# Tuning a minibinder against the methyltransferase TrmO

The surface covered by the binder is a stretch of strands and neighboring loops on bacterial TrmO, the tRNA (N6-threonylcarbamoyladenosine(37)-N6)-methyltransferase. It mixes nonpolar side chains with acidic ones, and the 76-residue minibinder lays two helices across it.

Target sequence: MDKELCIIGYVESSLTSKDEAPKMEDENAPQAMVRIDPVYRAAMQNLAPGDDVILLTWLHEANRSYLQVHPRGDVHREKRGVFSTRSPDRPNPIGIHRVTLLAVDNGEEPSILVDGIEALNGTPVLDIKPVARTYRSDEEL

Starting binder: QPPKFKLKSEEDAKRAFRALFRKFEKSGNIEYFIRLFKLLLEFYPDHEDVLYKLFRKRVAKLGPEAREALLKALNQ

In silico complex, binder last:
């Protein structure tokens, strides 16, 4: 079927379980390597250290059956539809991670080094997209 | 178009360092910066002198408390 997602690579991280996930801001997530399948090497052209990108991941340990969740797991709050939350437990558990590239290796084992990502070791990566620049007129107002 | 097989260039090291230092300037997170600076030294082994030169230049512009804290963390 032409509707299948292609996994382009995998996260290599010191994070091995959800309980190890950082509770702080994105800067406290550990650095990681993303190993890219060599079939996609050409797509890495023009990636460079210093670039900010969005990694789209597949949170493969998520529970895909939830359509409603309690916010932050707090059962004292009313359930919300998952599309009004950021819960990973949803029909398509796509993670969205803004990261900074620290190194890009486009050799025999293509990879990128990112400054921090909350994804577990072995997390599939679906896509890499550039971060859109903030329009400067907001800064001038 | 030929692939780039050059090992991590001097300009790549500079770009990575500048990005890390910018994030440190915004957050003040010493542990984040030092951890990743040491990682850059490992990933750009032919450019350690450039990375240390950039580090020293930027640290010299900080206040004495921040400079001392960064240098102490680097030696841990």
């Amino acid at each position: 079927m032409d509707k299948e997602l292609c996994i382009i690579g995998y996260v290599e991280s010191s994070l091995t379980s959800k309980d190890e996930a950082p509770k702080m801001e994105d800067e406290n997530a550990p650095q990681a390597m993303v190993r890219i399948d060599p079939v996609y090497r050409a797509a890495m052209q023009n990636l460079a250290p210093g670039d900010d990108v969005i990694l789209l991941t597949w949170l493969h340990e998520a529970n895909r059956s939830y359509l409603q969740v309690h916010p932050r797991g707090d059962v004292h709050r009313e359930k919300r539809g998952v599309f009004s939350t950021r819960s990973p437990d949803r029909p398509n558990p796509i993670g969205i991670h803004r990261v900074t590239l620290l190194a890009v290796d486009n050799g025999e084992e293509p990879s990128i080094l990112v400054d921090g990502i909350e994804a577990l070791n072995g997390t599939p990566v679906l896509d890499i997209k550039p971060v859109a620049r903030t329009y400067r007129s907001d800064e001038e107002l | 178009q030929p692939p780039k097989f050059k090992l991590k260039s001097e300009e790549d090291a500079k770009r990575a360092f500048r990005a890390l230092f910018r994030k440190f300037e915004k957050s003040g997170n010493i542990e984040y910066f030092i951890r990743l600076f040491k990682l850059l030294l490992e990933f750009y082994p032919d450019h350690e002198d450039v990375l240390y030169k950039l580090f020293r230049k930027r640290v010299a512009k900080l206040g004495p408390e921040a400079r001392e804290a960064l240098l102490k963390a680097l030696n841990q």

Nothing here was measured: every structure and outcome comes from computational prediction. Each round edits the current lead, initially the starting binder, and is compared with it.

## Round 1

Q: In the binder's first helix, Arg15 forms a salt bridge with the target's Asp51 and both touches and hydrogen-bonds to its Pro49. What does lysine in place of Arg15 do?

A: It is predicted to be strongly deleterious. Lysine still touches Pro49, but both polar links vanish and the binder moves. Arginine's branched tip probably bridges two partners in a way lysine cannot.

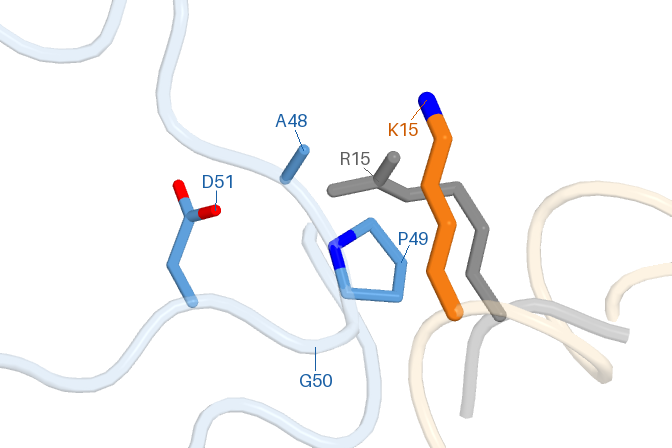
Lysine in place of Arg15 near target Pro49 and Asp51, with the old side chain gray, the new orange and target residues blue. Throughout, dashed lines are the polar contacts of just the one model drawn; only those that persist from model to model count as bonds in the text.

## Round 2

Q: Binder Leu20 has no consistent target contact, while Tyr32, in the second helix, touches the target's Glu27 and hydrogen-bonds to its Asp115. What about isoleucine in place of Leu20 with serine in place of Tyr32?

A: The pair is predicted to be neutral and is not kept. Isoleucine grazes the target's Leu102 and serine its Glu27. Tyrosine's hydrogen bond appears dispensable in this combination.

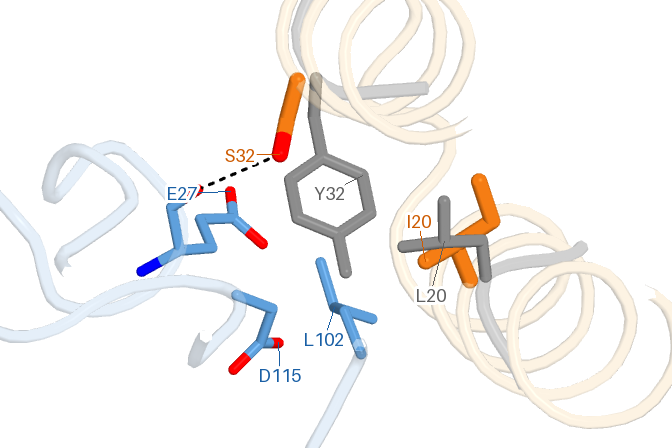
Isoleucine in place of Leu20 and serine in place of Tyr32, with target Glu27, Leu102 and Asp115.

## Round 3

Q: Lys23, in the binder's first helix, forms a salt bridge with the target's Asp115. How does isoleucine in place of Lys23 fare?

A: It comes out far behind in the prediction. Isoleucine rests against Asp115, the binder shifts, and neighboring contacts disappear. A hydrocarbon side chain likely leaves that carboxylate poorly compensated.

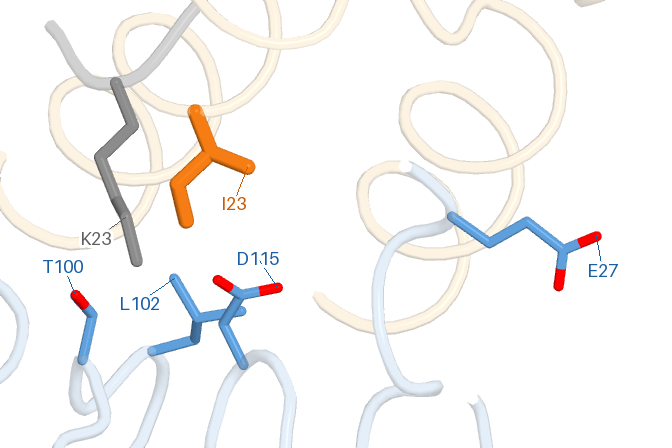
Isoleucine in place of Lys23, with target Glu27, Thr100, Leu102 and Asp115.

## Round 4

Q: Binder Ala19, in the first helix, lies against the target's Gly50, and Tyr32 meets its Glu27 and Asp115. What follows from asparagine in place of Ala19 and phenylalanine in place of Tyr32?

A: Together they are computed to be highly unfavorable, and the binder cannot be placed reliably. Crowding at Gly50 is plausible, but neither edit is isolated.

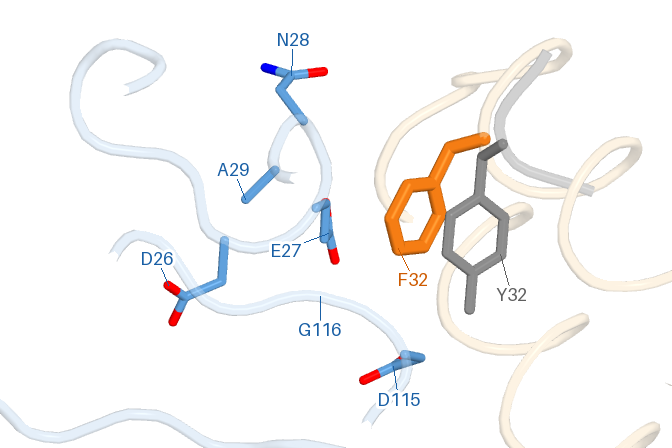
Phenylalanine in place of Tyr32, with target Glu27 and Asp115.

## Round 5

Q: Arg35, in the binder's second helix, hydrogen-bonds to the target's Gln31, and Lys23 pairs with its Asp115. What about isoleucine in place of Lys23 plus glutamine in place of Arg35?

A: This is predicted to be strongly deleterious, leaving the docking uncertain. The isoleucine was costly alone, so glutamine's share is unknown.

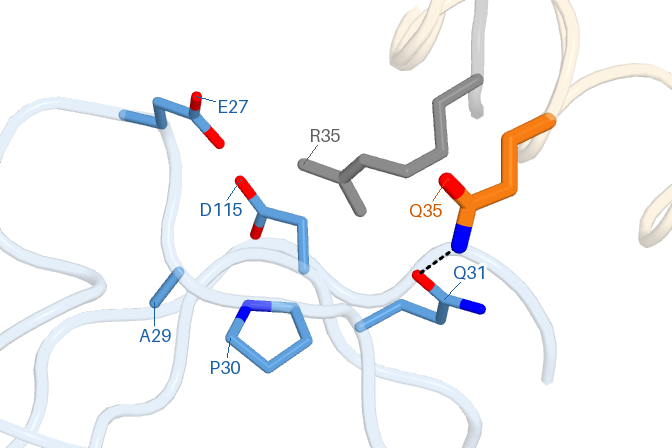
Glutamine in place of Arg35, with target Ala29, Pro30 and Gln31.

## Round 6

Q: Pro3 and Phe5, in the binder's opening loop, make no lasting target contact. What happens with tyrosine in place of Pro3 and methionine in place of Phe5?

A: The pair comes out ahead in the prediction and is carried forward in the current lead. Tyrosine reaches the target's Gly107, while methionine makes no regular contact. The added contact or a changed loop shape might help; the edits cannot be credited separately.

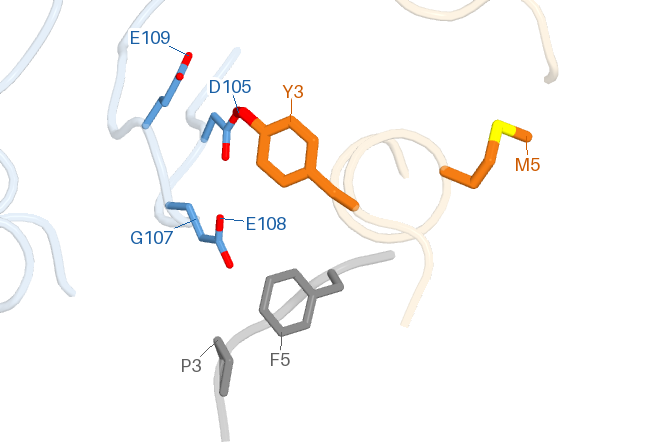
Tyrosine in place of Pro3 and methionine in place of Phe5 near target Gly107, with the old binder laid onto the new pose.

## Round 7

Q: Leu7, in the same binder loop, only brushes the target's Asp105. What does glycine in place of Leu7 bring?

A: It is computed to be very unfavorable, with no dependable placement. So faint a contact does not explain this; leucine may support the binder's own fold.

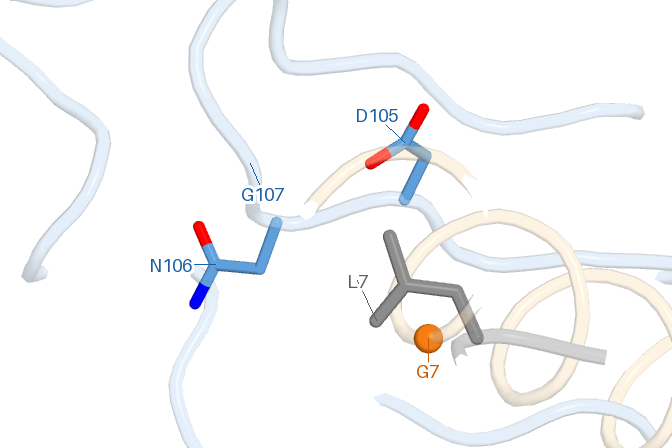
Glycine in place of Leu7, laid onto the earlier design's pose near target Asp105.

## Round 8

Q: Phe43, ending the binder's second helix, touches the target's Met33, Ala103 and Leu113, and the adjacent Tyr44 hydrogen-bonds to the backbone of its Leu102. How do tyrosine in place of Phe43 and asparagine in place of Tyr44 fare?

A: They fall far behind in the prediction, without a settled binding mode. A hydroxyl may suit the nonpolar patch poorly, or asparagine may be too short to reach the backbone.

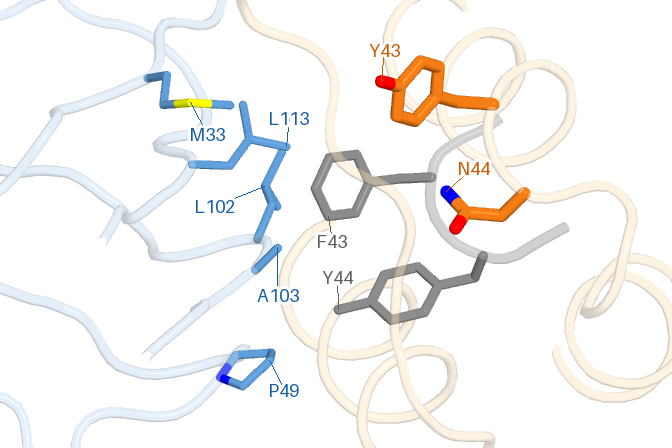
Tyrosine in place of Phe43 and asparagine in place of Tyr44, with target Met33, Leu102, Ala103 and Leu113.

## Round 9

Q: Given binder Leu7's light contact with the target's Asp105, what does lysine in place of Leu7 do?

A: It is predicted to be severely deleterious, and no trustworthy complex emerges. Despite the nearby acid, lysine fares like glycine, suggesting that leucine's nonpolar bulk matters within the binder.

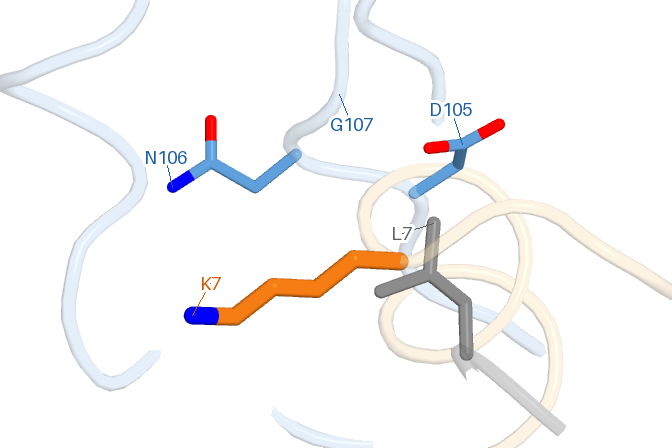
Lysine in place of Leu7, laid onto the earlier design's pose near target Asp105.

## Round 10

Q: In the current lead, Lys23 hydrogen-bonds to the target's Thr100 besides pairing with its Asp115. What about tyrosine in place of Lys23?

A: The edit is computed to be strongly unfavorable. Tyrosine touches and hydrogen-bonds to the target's Glu27 instead. As with isoleucine, losing the positive charge beside Asp115 is the likely cost.

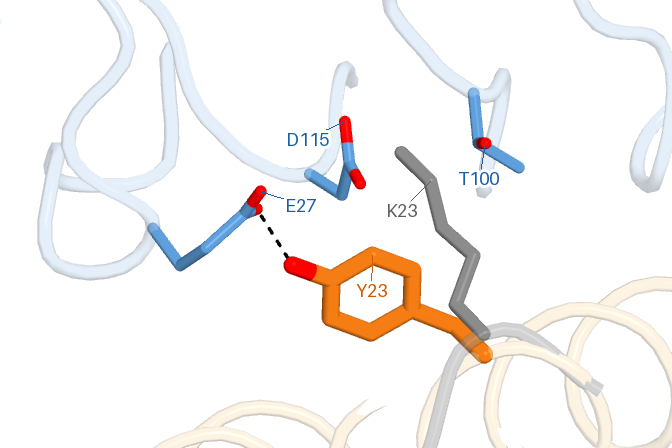
Tyrosine in place of Lys23, with target Glu27, Thr100 and Asp115.

## Round 11

Q: Binder Tyr3 touches the target's Gly107, and Arg35 hydrogen-bonds to its Gln31. What comes of leucine in place of Tyr3 and asparagine in place of Arg35?

A: They come out level in the prediction and are not kept. Neither new residue holds a target contact, so neither old contact seems essential, and Gly107 may not explain round 6.

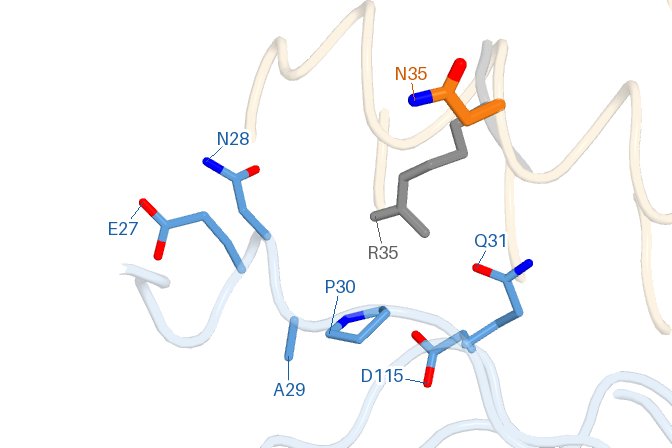
Asparagine in place of Arg35, with target Ala29, Pro30 and Gln31.

## Round 12

Q: Leu20, in the current lead's first helix, now rests on the target's Leu102. How does phenylalanine in place of Leu20 fare?

A: It is predicted to be highly deleterious, and the binder's position becomes uncertain. Since isoleucine was tolerated in round 2, the ring may simply be too bulky.

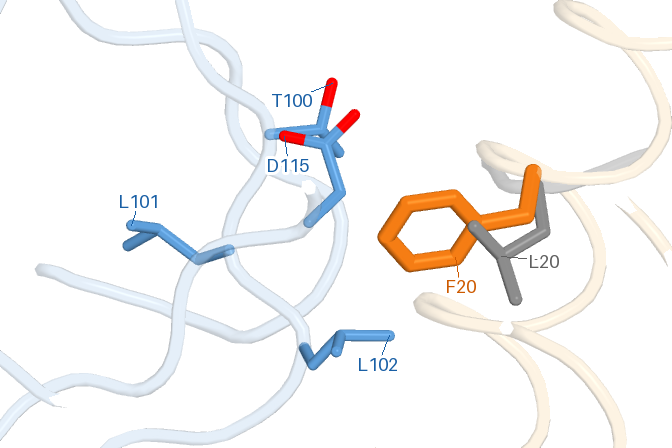
Phenylalanine in place of Leu20, with target Thr100, Leu102 and Asp115.

## Round 13

Q: Binder Leu20 and Tyr44 meet the target's Leu102 through nonpolar contact and a backbone hydrogen bond, respectively. What about phenylalanine in place of Leu20 with glutamate in place of Tyr44?

A: The pair comes out far behind in the prediction. Phenylalanine touches Leu102, but glutamate loses the hydrogen bond and the binder repositions. Phenylalanine was already costly alone, so glutamate's effect is unclear.

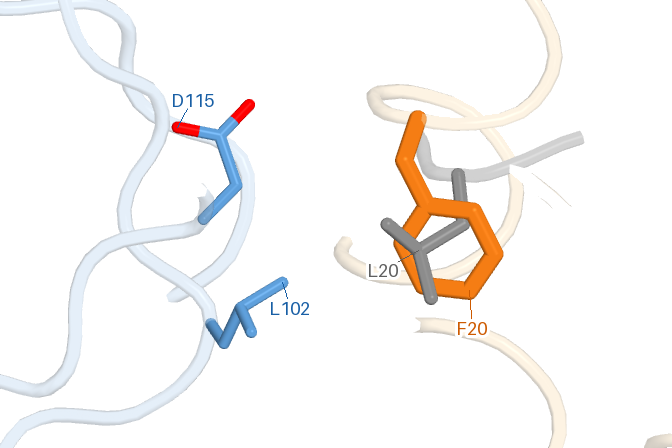
Phenylalanine in place of Leu20, with target Leu102 and Asp115.

## Round 14

Q: Arg22, in the binder's first helix, skims the target's Gly50, while Tyr32 touches and hydrogen-bonds to its Asp115. What follows from histidine in place of Arg22 and arginine in place of Tyr32?

A: The result is predicted to be neutral, so the current lead stands. Histidine has no persistent contact. Arginine forms a salt bridge with Asp115 and hydrogen-bonds to the target's backbone there and at Glu27, perhaps merely replacing what the old residues supplied.

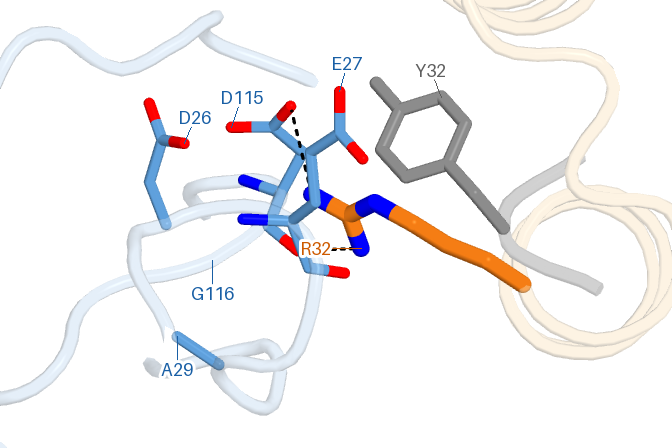
Arginine in place of Tyr32, with target Glu27 and Asp115.

## Round 15

Q: Binder Ala19 sits against the target's Gly50. What does glycine in place of Ala19 change?

A: It is computed to be about neutral and is not adopted. Glycine makes only glancing contact with the target's Gly50 and Thr100, suggesting that alanine's methyl group contributes little.

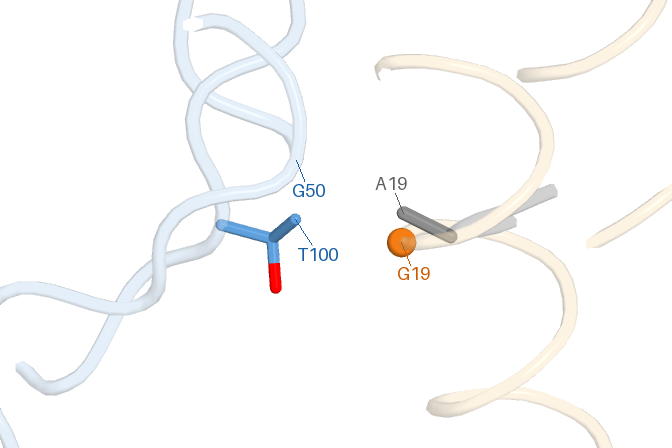
Glycine in place of Ala19, with target Gly50 and Thr100.

## Round 16

Q: With binder Ala19 against the target's Gly50 and Arg35 bonded to its Gln31, how do phenylalanine in place of Ala19 and glutamine in place of Arg35 fare?

A: They are computed to be very unfavorable, with no reliable docking. Position 35 tolerated asparagine, and both larger residues at 19 appear in poor designs, so crowding at Gly50 is the likelier, though unproven, cause.

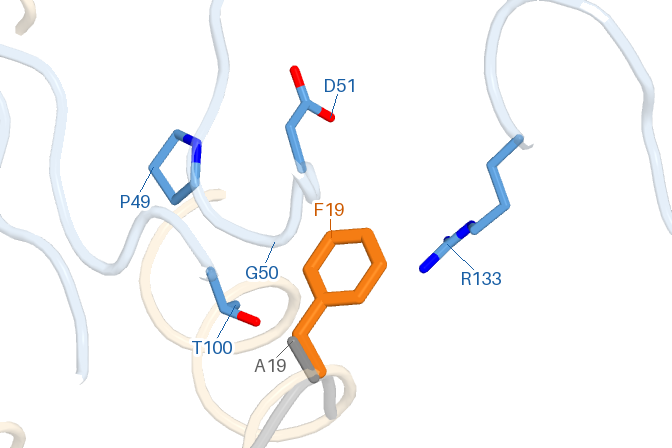
Phenylalanine in place of Ala19, laid onto the earlier design's pose near target Pro49, Gly50 and Asp51.

## Round 17

Q: Binder Tyr32 lies against the target's Asp115 and hydrogen-bonds to it. What about aspartate in place of Tyr32?

A: It comes out behind in the prediction. Aspartate leaves Asp115 and touches the target's Asn28. Serine and arginine were tolerated in paired edits, so repulsion from the target's Glu27 and Asp115 is a reasonable inference.

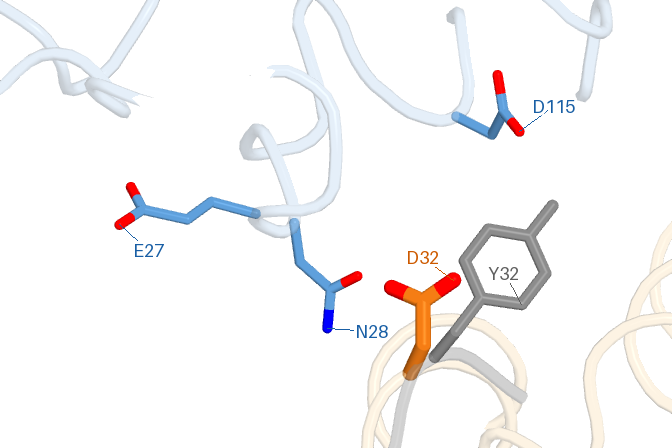
Aspartate in place of Tyr32, with target Glu27, Asn28 and Asp115.

## Round 18

Q: Binder Phe43 covers the target's Met33, Ala103 and Leu113. What does isoleucine in place of Phe43 do?

A: It is predicted to be beneficial and joins the current lead. Isoleucine nestles against the target's Leu102 and Leu113, and binder Arg35 gains a hydrogen bond to the backbone of target Ala29. A compact, branched side chain may let the helix seat better.

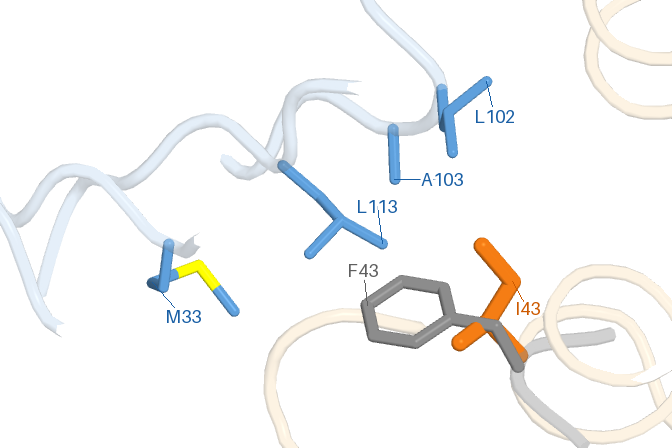
Isoleucine in place of Phe43, with target Met33, Leu102, Ala103 and Leu113.

## What this target wants from a binder

The best design carries tyrosine in place of Pro3, methionine in place of Phe5 and isoleucine in place of Phe43. It comes out far ahead of the start in the prediction, with a confidently modelled interface.

Final binder: QPYKMKLKSEEDAKRAFRALFRKFEKSGNIEYFIRLFKLLLEIYPDHEDVLYKLFRKRVAKLGPEAREALLKALNQ

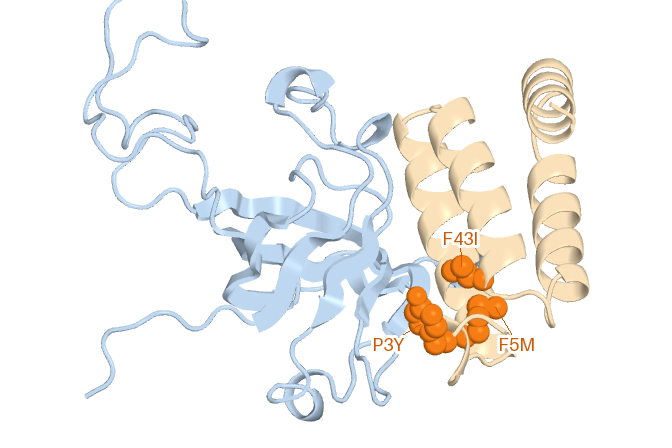
The whole final complex, with the target pale blue, the binder pale orange and side chains that differ from the start as orange spheres.

The predictions favor two positive anchors on the binder: Arg15 for the target's Asp51 and Pro49 backbone, and Lys23 for its Asp115 and Thr100. They also favor aliphatic side chains at binder positions 20 and 43, facing the target's Leu102 and Leu113. Binder Leu36, Leu39 and Leu40 line the interface but were never varied. Position 19 appears to need a small residue, and Tyr44 keeps its backbone hydrogen bond, though it was never edited alone.

Binder positions 32 and 35 look more forgiving. The predictions argue against an acid at 32, an aromatic ring at 20, shortening Arg15 to lysine, removing the charge at 23, or giving up Leu7, even though it scarcely meets the target.